# Reshaping a Minibinder for a Cupin

The starting design is a 71-residue minibinder that rests its first helix on the strands of a cupin from a Porticoccaceae bacterium, with its own first strand alongside.

Target sequence: MQVINLNEKFNLFSEQWSPKIIATLNDHHFKVAKIQGEFVSHKHEDSDEAFIVLKGEMFIESPEQTIKIQEGEMCVVDKNTIHKPFALSECWIMLVELAGTVNTGDSNSANLESTAGSKI

Starting binder: MSSKDEKKVFDVMEELGYKGFQGFAFKDGLLTMQFSADYEQFPSGSKEEIHERLAERIPELADIRIKVVFR

The predicted pose of the binder on its target:
């Protein structure tokens, strides 16, 4: 078993909207990302997704509501729920989701590269 | 609503001291505001206070109805 230092992992990259895989738990990945601005509105048809805020604050806009998640808080977005994450200032997050989950989900946006994440 | 105006809704609620506020929806002139079920009270006149401050900061919210829900 290995201790993972989250601050050390965040110091390894500066790219935003580029999730990095830091651990595997069964069939799930733990990912870290830096986010700022607006992501594409998307959904994951068959899997839930957890957002955990480690530094700063983020928001998730959905058809039903807009919520705020601040440092020390988390939210689980249920499968098949359209959502658009955004942050006005750089926010550090952890994602927990099935291995192979692509960040753009079902989106057809040509403006964003799709990624399942790079291991770091 | 823009992402900046959405953030302003949360900023106003924080400035007014509504710590149990979790999220909102805005549709057809209705602003539905969601509060934690752990929040003890929502004082009389709170909707008017919230509306006045939101209208000052966010022009799109000047002529709205407010609904409050607890979860």
């Amino acid at each position: 078993m290995q201790v993972i230092n989250l601050n050390e992992k965040f110091n390894l990259f500066s790219e935003q909207w580029s999730p990095k895989i830091i651990a595997t738990l069964n069939d799930h990945h733990f990912k870290v990302a830096k986010i700022q601005g607006e992501f594409v509105s998307h959904k994951h048809e068959d899997s839930d997704e957890a957002f955990i805020v480690l530094k700063g604050e983020m928001f998730i806009e959905s058809p039903e509501q807009t919520i705020k998640i601040q440092e020390g808080e988390m939210c689980v977005v249920d499968k098949n729920t359209i959502h658009k994450p955004f942050a006005l200032s750089e926010c550090w997050i952890m994602l927990v989701e099935l291995a192979g989950t692509v960040n753009t989900g079902d989106s057809n946006s040509a403006n964003l590269e799709s990624t399942a994440g790079s291991k770091i | 609503m823009s992402s900046k105006d959405e953030k302003k809704v949360f900023d106003v609620m924080e400035e007014l001291g509504y710590k149990g506020f979790q999220g909102f929806a805005f549709k057809d002139g209705l602003l539905t505001m969601q509060f934690s079920a752990d929040y003890e009270q929502f004082p009389s006149g709170s909707k008017e206070e919230i509306h006045e401050r939101l209208a000052e900061r966010i022009p799109e919210l000047a002529d709205i109805r407010i609904k409050v829900v607890f979860r």

Along the helix, Ser3, Glu6, Lys7, Phe10 and Glu14 face the target, where Phe59 and Phe86 offer hydrophobic surface among charged neighbors. The binder's Phe24 forms a backbone hydrogen bond with the target's Thr66. Every structure and outcome here comes from computation, with no laboratory measurement behind it.

## Glu6 to Ile and Ser46 to Glu

The binder's Glu6 hydrogen-bonds to target Thr66 and touches Phe86, while lying near the like-charged Glu61. Binder Ser46 has no lasting contact with the target.

Replacing both is predicted to boost binding, making this mutant the best design so far. Ile6 packs against the target's Glu61, Thr66 and Phe86, while Glu46 stays out of the interface. Relief of charge repulsion is a plausible reason, although the two replacements are not tested separately.

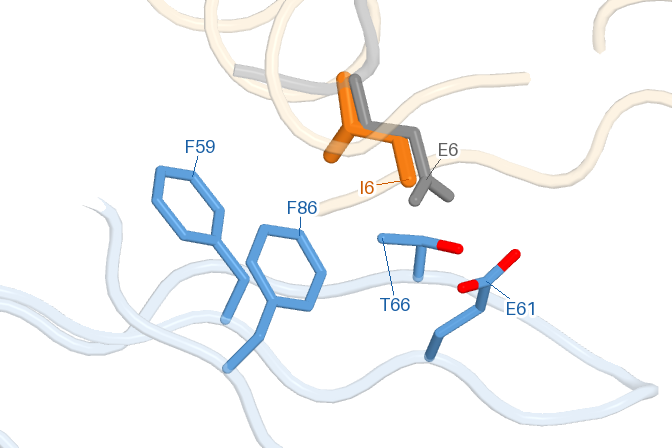
Glu6 to Ile near target Phe59, Glu61, Thr66 and Phe86, with the old side chain gray, the new one orange and target residues blue. The close-ups each come from a single predicted structure, whose polar contacts are dashed; some don't hold up in repeat predictions, and the text doesn't count them.

## Lys7 to Tyr, Glu14 to Gln and Phe24 to His

Binder Lys7 forms a salt bridge with target Glu57 and lies against Phe59 and Leu88. Glu14 grazes the target's Lys68, and Phe24 leans on its Thr66.

Predicted affinity is far lower, and the mutant finds no reliable placement. Losing the salt bridge may matter, but any of the replacements could contribute.

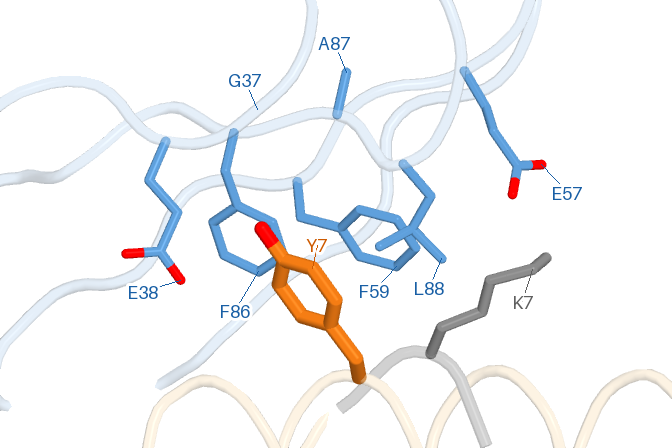
Lys7 to Tyr among target residues including Glu57, Phe59 and Leu88.

## Lys4 to Ile and Glu14 to Asp

These binder residues make only light contact, Lys4 with target Leu88 and Glu14 with target Lys68.

The mutant is expected to be a much weaker binder, with no dependable docking geometry. Such light contacts hardly explain the drop, though the shorter aspartate may struggle to reach the lysine.

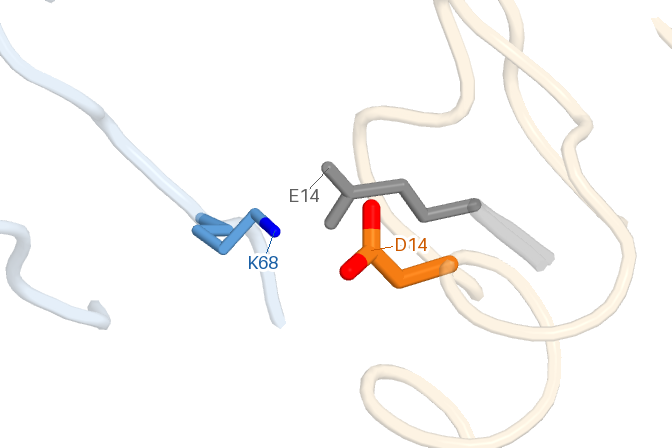
Glu14 to Asp beside target Lys68.

## Ser3 to Lys and Phe10 to Tyr

The binder's Ser3 hydrogen-bonds to target Glu38 and touches Phe86. Its Phe10 nestles among the target's Phe59, Thr66, Ile67 and Lys68.

This pair is predicted to diminish binding. Lys3 gains a salt bridge with target Glu61 but approaches the positive Lys84. Tyr10 hydrogen-bonds to the target backbone at Thr66 and Lys68, yet neither it nor binder Phe24 now packs on Thr66. The new polar contacts may not repay the lost packing and added repulsion.

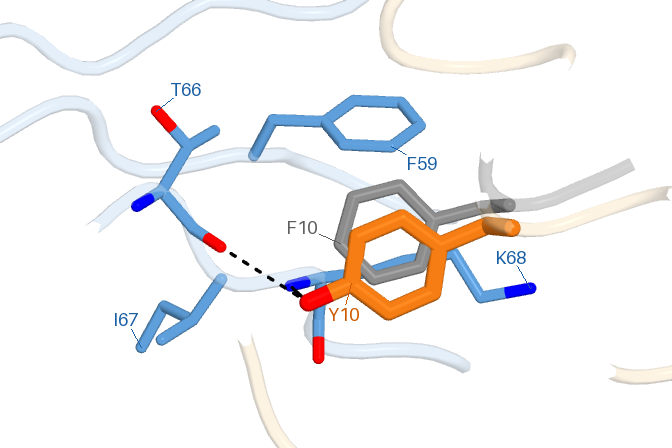
Phe10 to Tyr with target Phe59, Thr66, Ile67 and Lys68.

## Phe24 to Gln

Binder Phe24 holds target Thr66 in two ways, through a backbone hydrogen bond and through packing.

With glutamine here, predicted affinity is lower. The backbone bond survives but the packing goes, which suggests that the ring contributes something of its own.

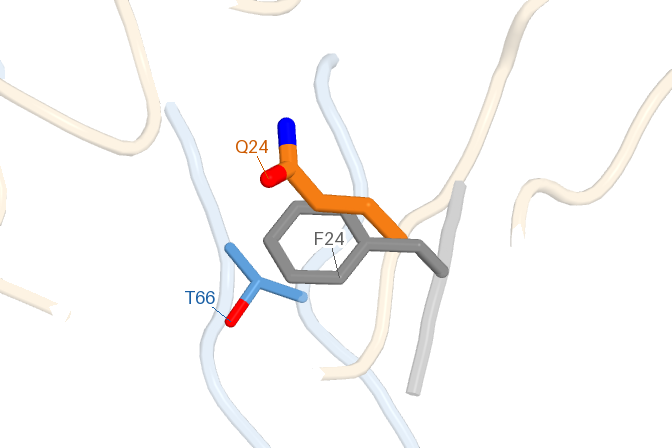
Phe24 to Gln next to target Thr66.

## Ser3 to Pro, Gly23 to Ala and Ala25 to Asn

Ser3, near the start of the binder's helix, contacts target Glu38 and Phe86. On the binder's strand, Gly23 just brushes target Thr66 and Ile67, and Ala25 does the same to Glu64 and Gln65.

The mutant is expected to be a stronger binder and becomes the best design so far. Pro3 sits against the target's Glu38 and Phe86, Ala23 against Gln65, and Asn25 against Glu64. Binder Lys4 and Ile6 also settle onto target Leu88 and Phe59, respectively. A snugger overall fit may be responsible, but no single replacement can take the credit.

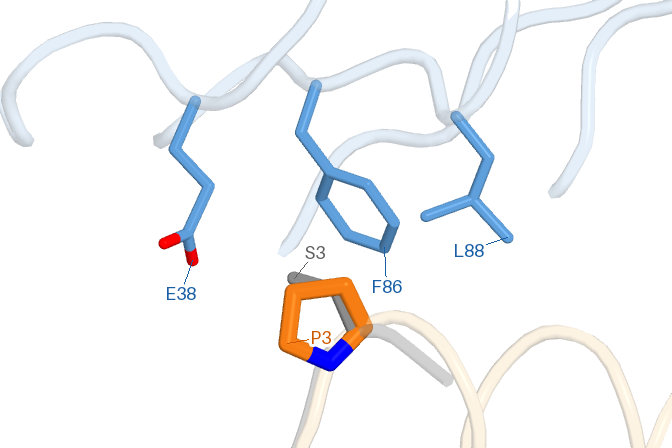
Ser3 to Pro near target Glu38, Phe86 and Leu88.

## Gln34 to Ile

Gln34, on the binder's second strand, makes only glancing contact with target Gln65.

Predicted affinity is higher, so isoleucine joins the best design so far. Its contact is just as faint, leaving the gain unexplained by the interface. A hydrophobic residue suited to strands might help the binder's own fold.

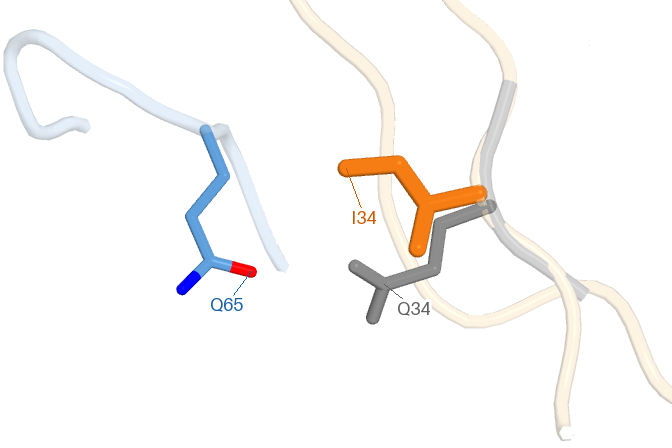
Gln34 to Ile beside target Gln65.

## Phe10 to Leu and Glu14 to Ile

Binder Phe10 fills the space by target Phe59, Thr66, Ile67 and Lys68, and Glu14 now forms a salt bridge with that lysine.

Together the replacements are predicted to diminish binding sharply, and the complex has no trustworthy arrangement. The mutant gives up both a ring and a charge pair, and either loss could matter.

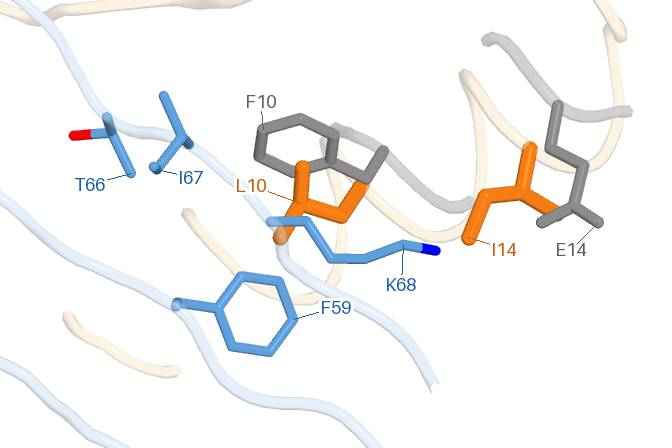
Phe10 to Leu and Glu14 to Ile, superimposed on the earlier design, with target Phe59, Thr66, Ile67 and Lys68.

## Phe10 to Leu alone

Here binder Glu14 stays, and only the ring lying against target Phe59 and Thr66 through Lys68 is replaced.

Predicted affinity is again much lower. Leu10 makes no consistent target contact, and the binder shifts: Pro3, Lys4 and Ile6 lose contacts while its strand gains some with target Ile67 and Lys68. Hydrophobicity alone seems insufficient here, and the broad, flat phenyl ring probably anchors the helix.

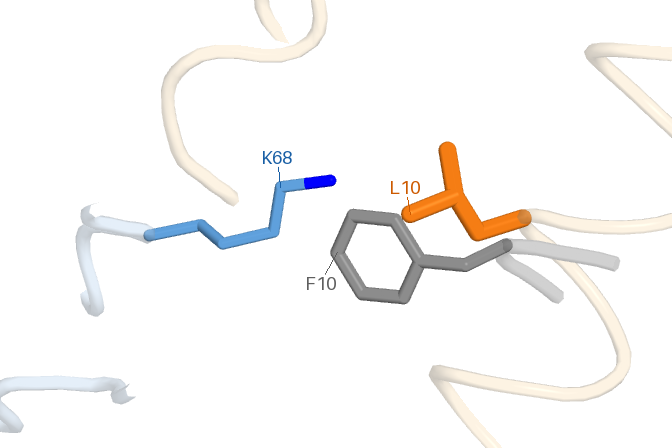
Phe10 to Leu near target Lys68, with the two binders superimposed.

## Pro3 to Ala and Phe24 to Gln

The binder's Pro3 rests on target Glu38 and Phe86, and its Phe24 on target Thr66.

This mutant is expected to be a far weaker binder, and its position on the target is uncertain. Gln24 was already unfavorable alone, and trimming residue 3 may loosen a second point of support.

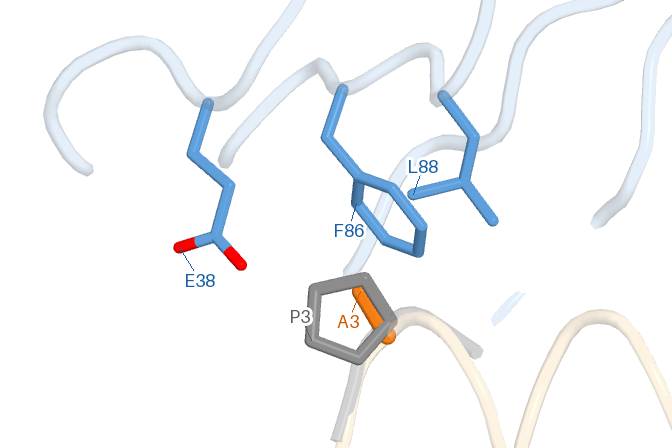
Pro3 to Ala with target Glu38, Phe86 and Leu88.

## Phe10 to Lys, Gln22 to Glu and Ala23 to Arg

Binder Phe10 sits between target Phe59 and Lys68, Gln22 skims target Thr66 and Ile67, and Ala23 touches target Gln65.

Predicted affinity falls steeply, with no convincing bound structure. Losing the ring could be enough, judging from the leucine mutant, and Lys10 would also bring positive charge toward the target's Lys68.

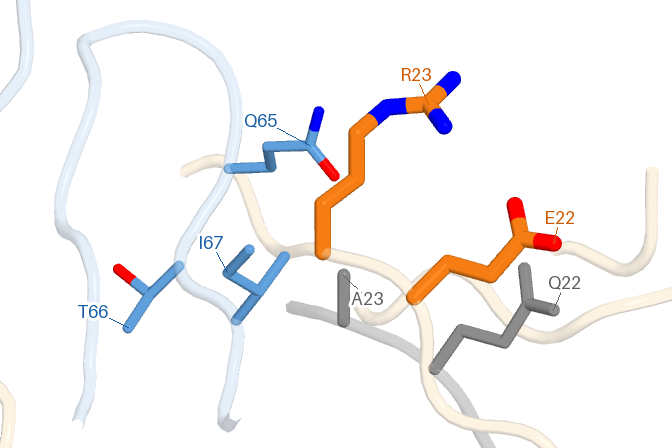
Ala23 to Arg and Gln22 to Glu, superimposed on the earlier design, near target Gln65, Thr66 and Ile67.

## Ile34 to Tyr

The binder's Ile34 only just reaches target Gln65.

Tyrosine leaves predicted binding about the same, and isoleucine stays. Tyr34 brushes the target's Glu64 and Gln65, while binder Asn25 adds contact with Gln65. This peripheral position appears to accept quite different hydrophobic shapes.

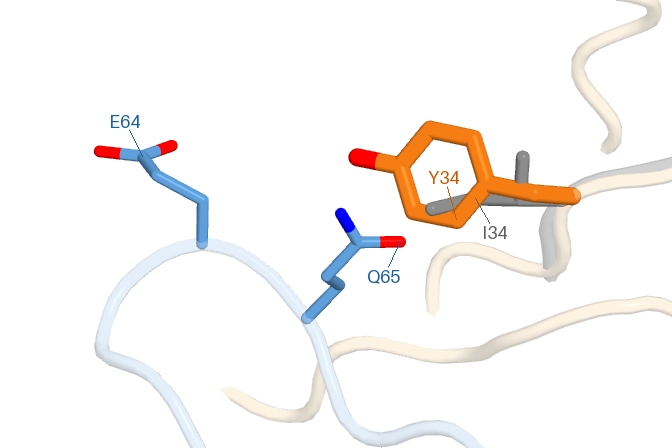
Ile34 to Tyr beside target Glu64 and Gln65.

## Phe10 to Tyr and Phe24 to Thr

Both binder rings press on target Thr66, with Phe10 also reaching Phe59, Ile67 and Lys68.

The pair is predicted to diminish binding greatly. Tyr10 hydrogen-bonds to the backbone of target Thr66 but stops packing against it and Ile67, while Thr24 keeps only the backbone bond. Once more, lost packing around that threonine may outweigh added hydrogen bonds.

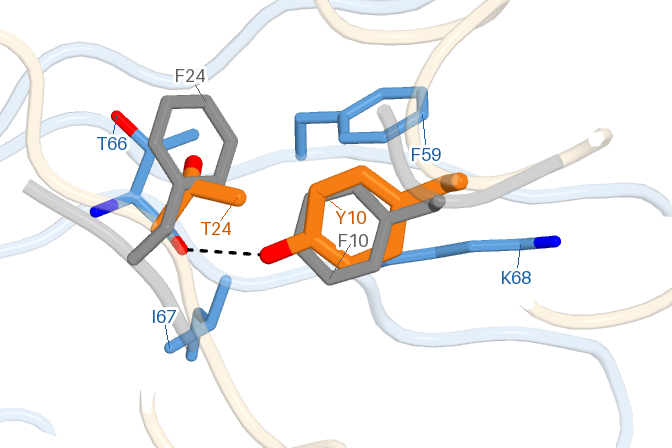
Phe10 to Tyr and Phe24 to Thr with target Phe59, Thr66, Ile67 and Lys68.

## Pro3 to Gln

Binder Pro3 lies against the target's Glu38 and Phe86.

Predicted affinity is essentially unchanged, so proline is kept. Gln3 hydrogen-bonds to target Glu38 and still touches Phe86, though binder Lys4 loses its packing on target Leu88. Evidently proline is not the only way to cover this spot.

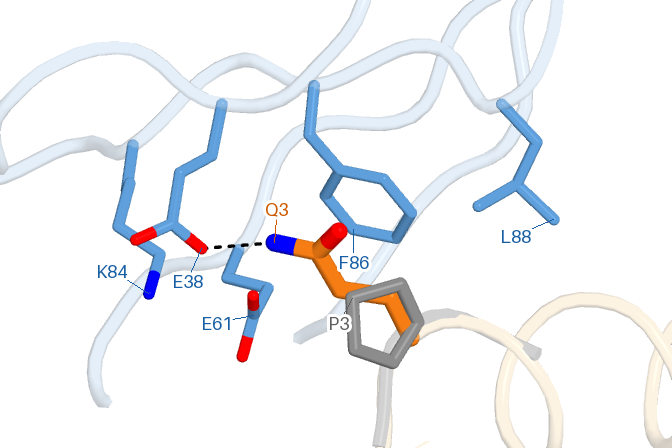
Pro3 to Gln among target residues including Glu38, Phe86 and Leu88.

## Phe10 to Pro and Gln22 to Glu

The binder's Phe10 spans target Phe59 and Thr66 through Lys68, whereas its Gln22 scarcely meets target Thr66 and Ile67.

A much weaker binder is expected, and no credible complex emerges. Proline removes the aromatic ring and, lacking a backbone NH, probably disrupts the helix. The effect of Glu22 cannot be separated out.

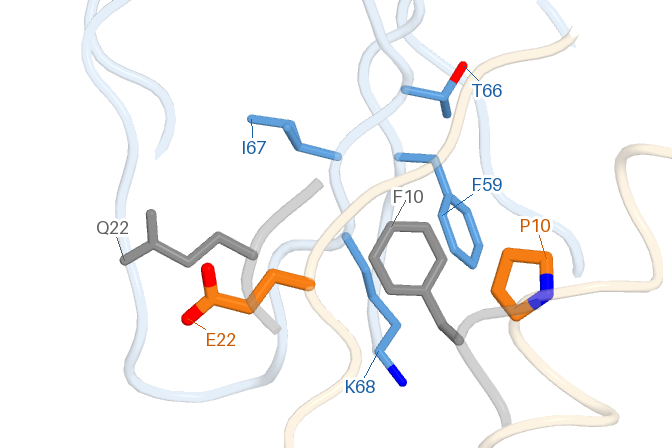
Phe10 to Pro and Gln22 to Glu near target Phe59, Thr66, Ile67 and Lys68.

## Ile6 to Tyr, Gln22 to His and Phe24 to Asn

Binder Ile6 fits among target Phe59, Glu61, Thr66 and Phe86. Gln22 lightly touches the target's Thr66 and Ile67, and Phe24 covers its Thr66.

Predicted affinity is far lower. Tyr6 loses the target's Phe59 and Glu61, His22 remains marginal, and Asn24 keeps just the backbone bond. Poorer packing on both helix and strand is a likely cause.

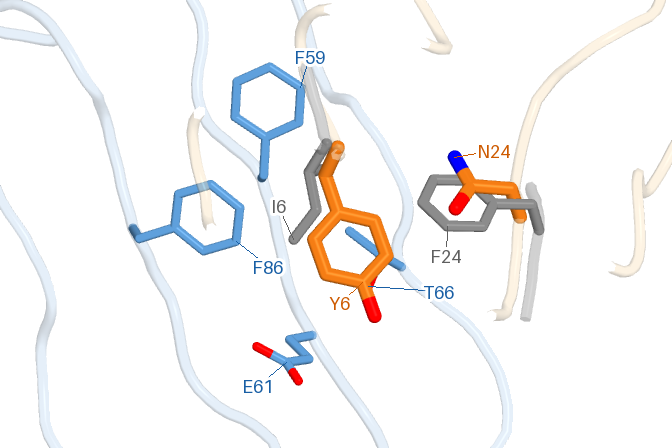
Ile6 to Tyr and Phe24 to Asn with target Phe59, Glu61, Thr66 and Phe86.

## Phe24 to Tyr

Binder Phe24 both packs against target Thr66 and hydrogen-bonds to its backbone.

Predicted binding holds steady, and phenylalanine remains. Tyr24 preserves both interactions, which supports the idea that a six-membered aromatic ring is what counts here.

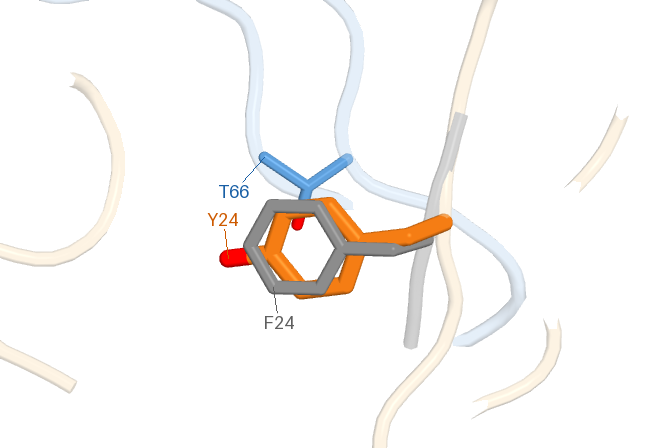
Phe24 to Tyr next to target Thr66.

## The final design

The best design overall carries Ser3 to Pro, Glu6 to Ile, Gly23 to Ala, Ala25 to Asn, Gln34 to Ile and Ser46 to Glu. Its predicted affinity is far higher than the starting design's, and its interface is modelled with confidence.

Final binder: MSPKDIKKVFDVMEELGYKGFQAFNFKDGLLTMIFSADYEQFPSGEKEEIHERLAERIPELADIRIKVVFR

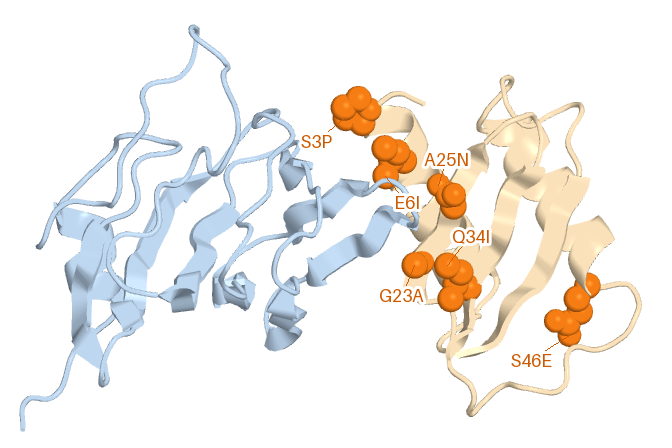
The final complex, with the target pale blue, the binder pale orange and side chains that differ from the start as orange spheres.

## What this target wants

The predictions favor a helix anchored by Phe10 against the target's Phe59 and Thr66 through Lys68. They also favor Phe or Tyr at binder position 24, adding packing to the backbone bond with target Thr66.

Around these, the favored design has a compact hydrophobic residue at 6, proline or glutamine at 3, and isoleucine or tyrosine at 34, with Ala23 and Asn25 meeting target Gln65 and Glu64. Binder Lys7 and Glu14 complement target Glu57 and Lys68 and look worth keeping, though neither was changed alone.

The predictions argue against replacing Phe10, putting a nonaromatic polar residue at 24, or trading packing around target Thr66 for extra hydrogen bonds. More tentatively, they discourage negative charge beside the target's Glu61.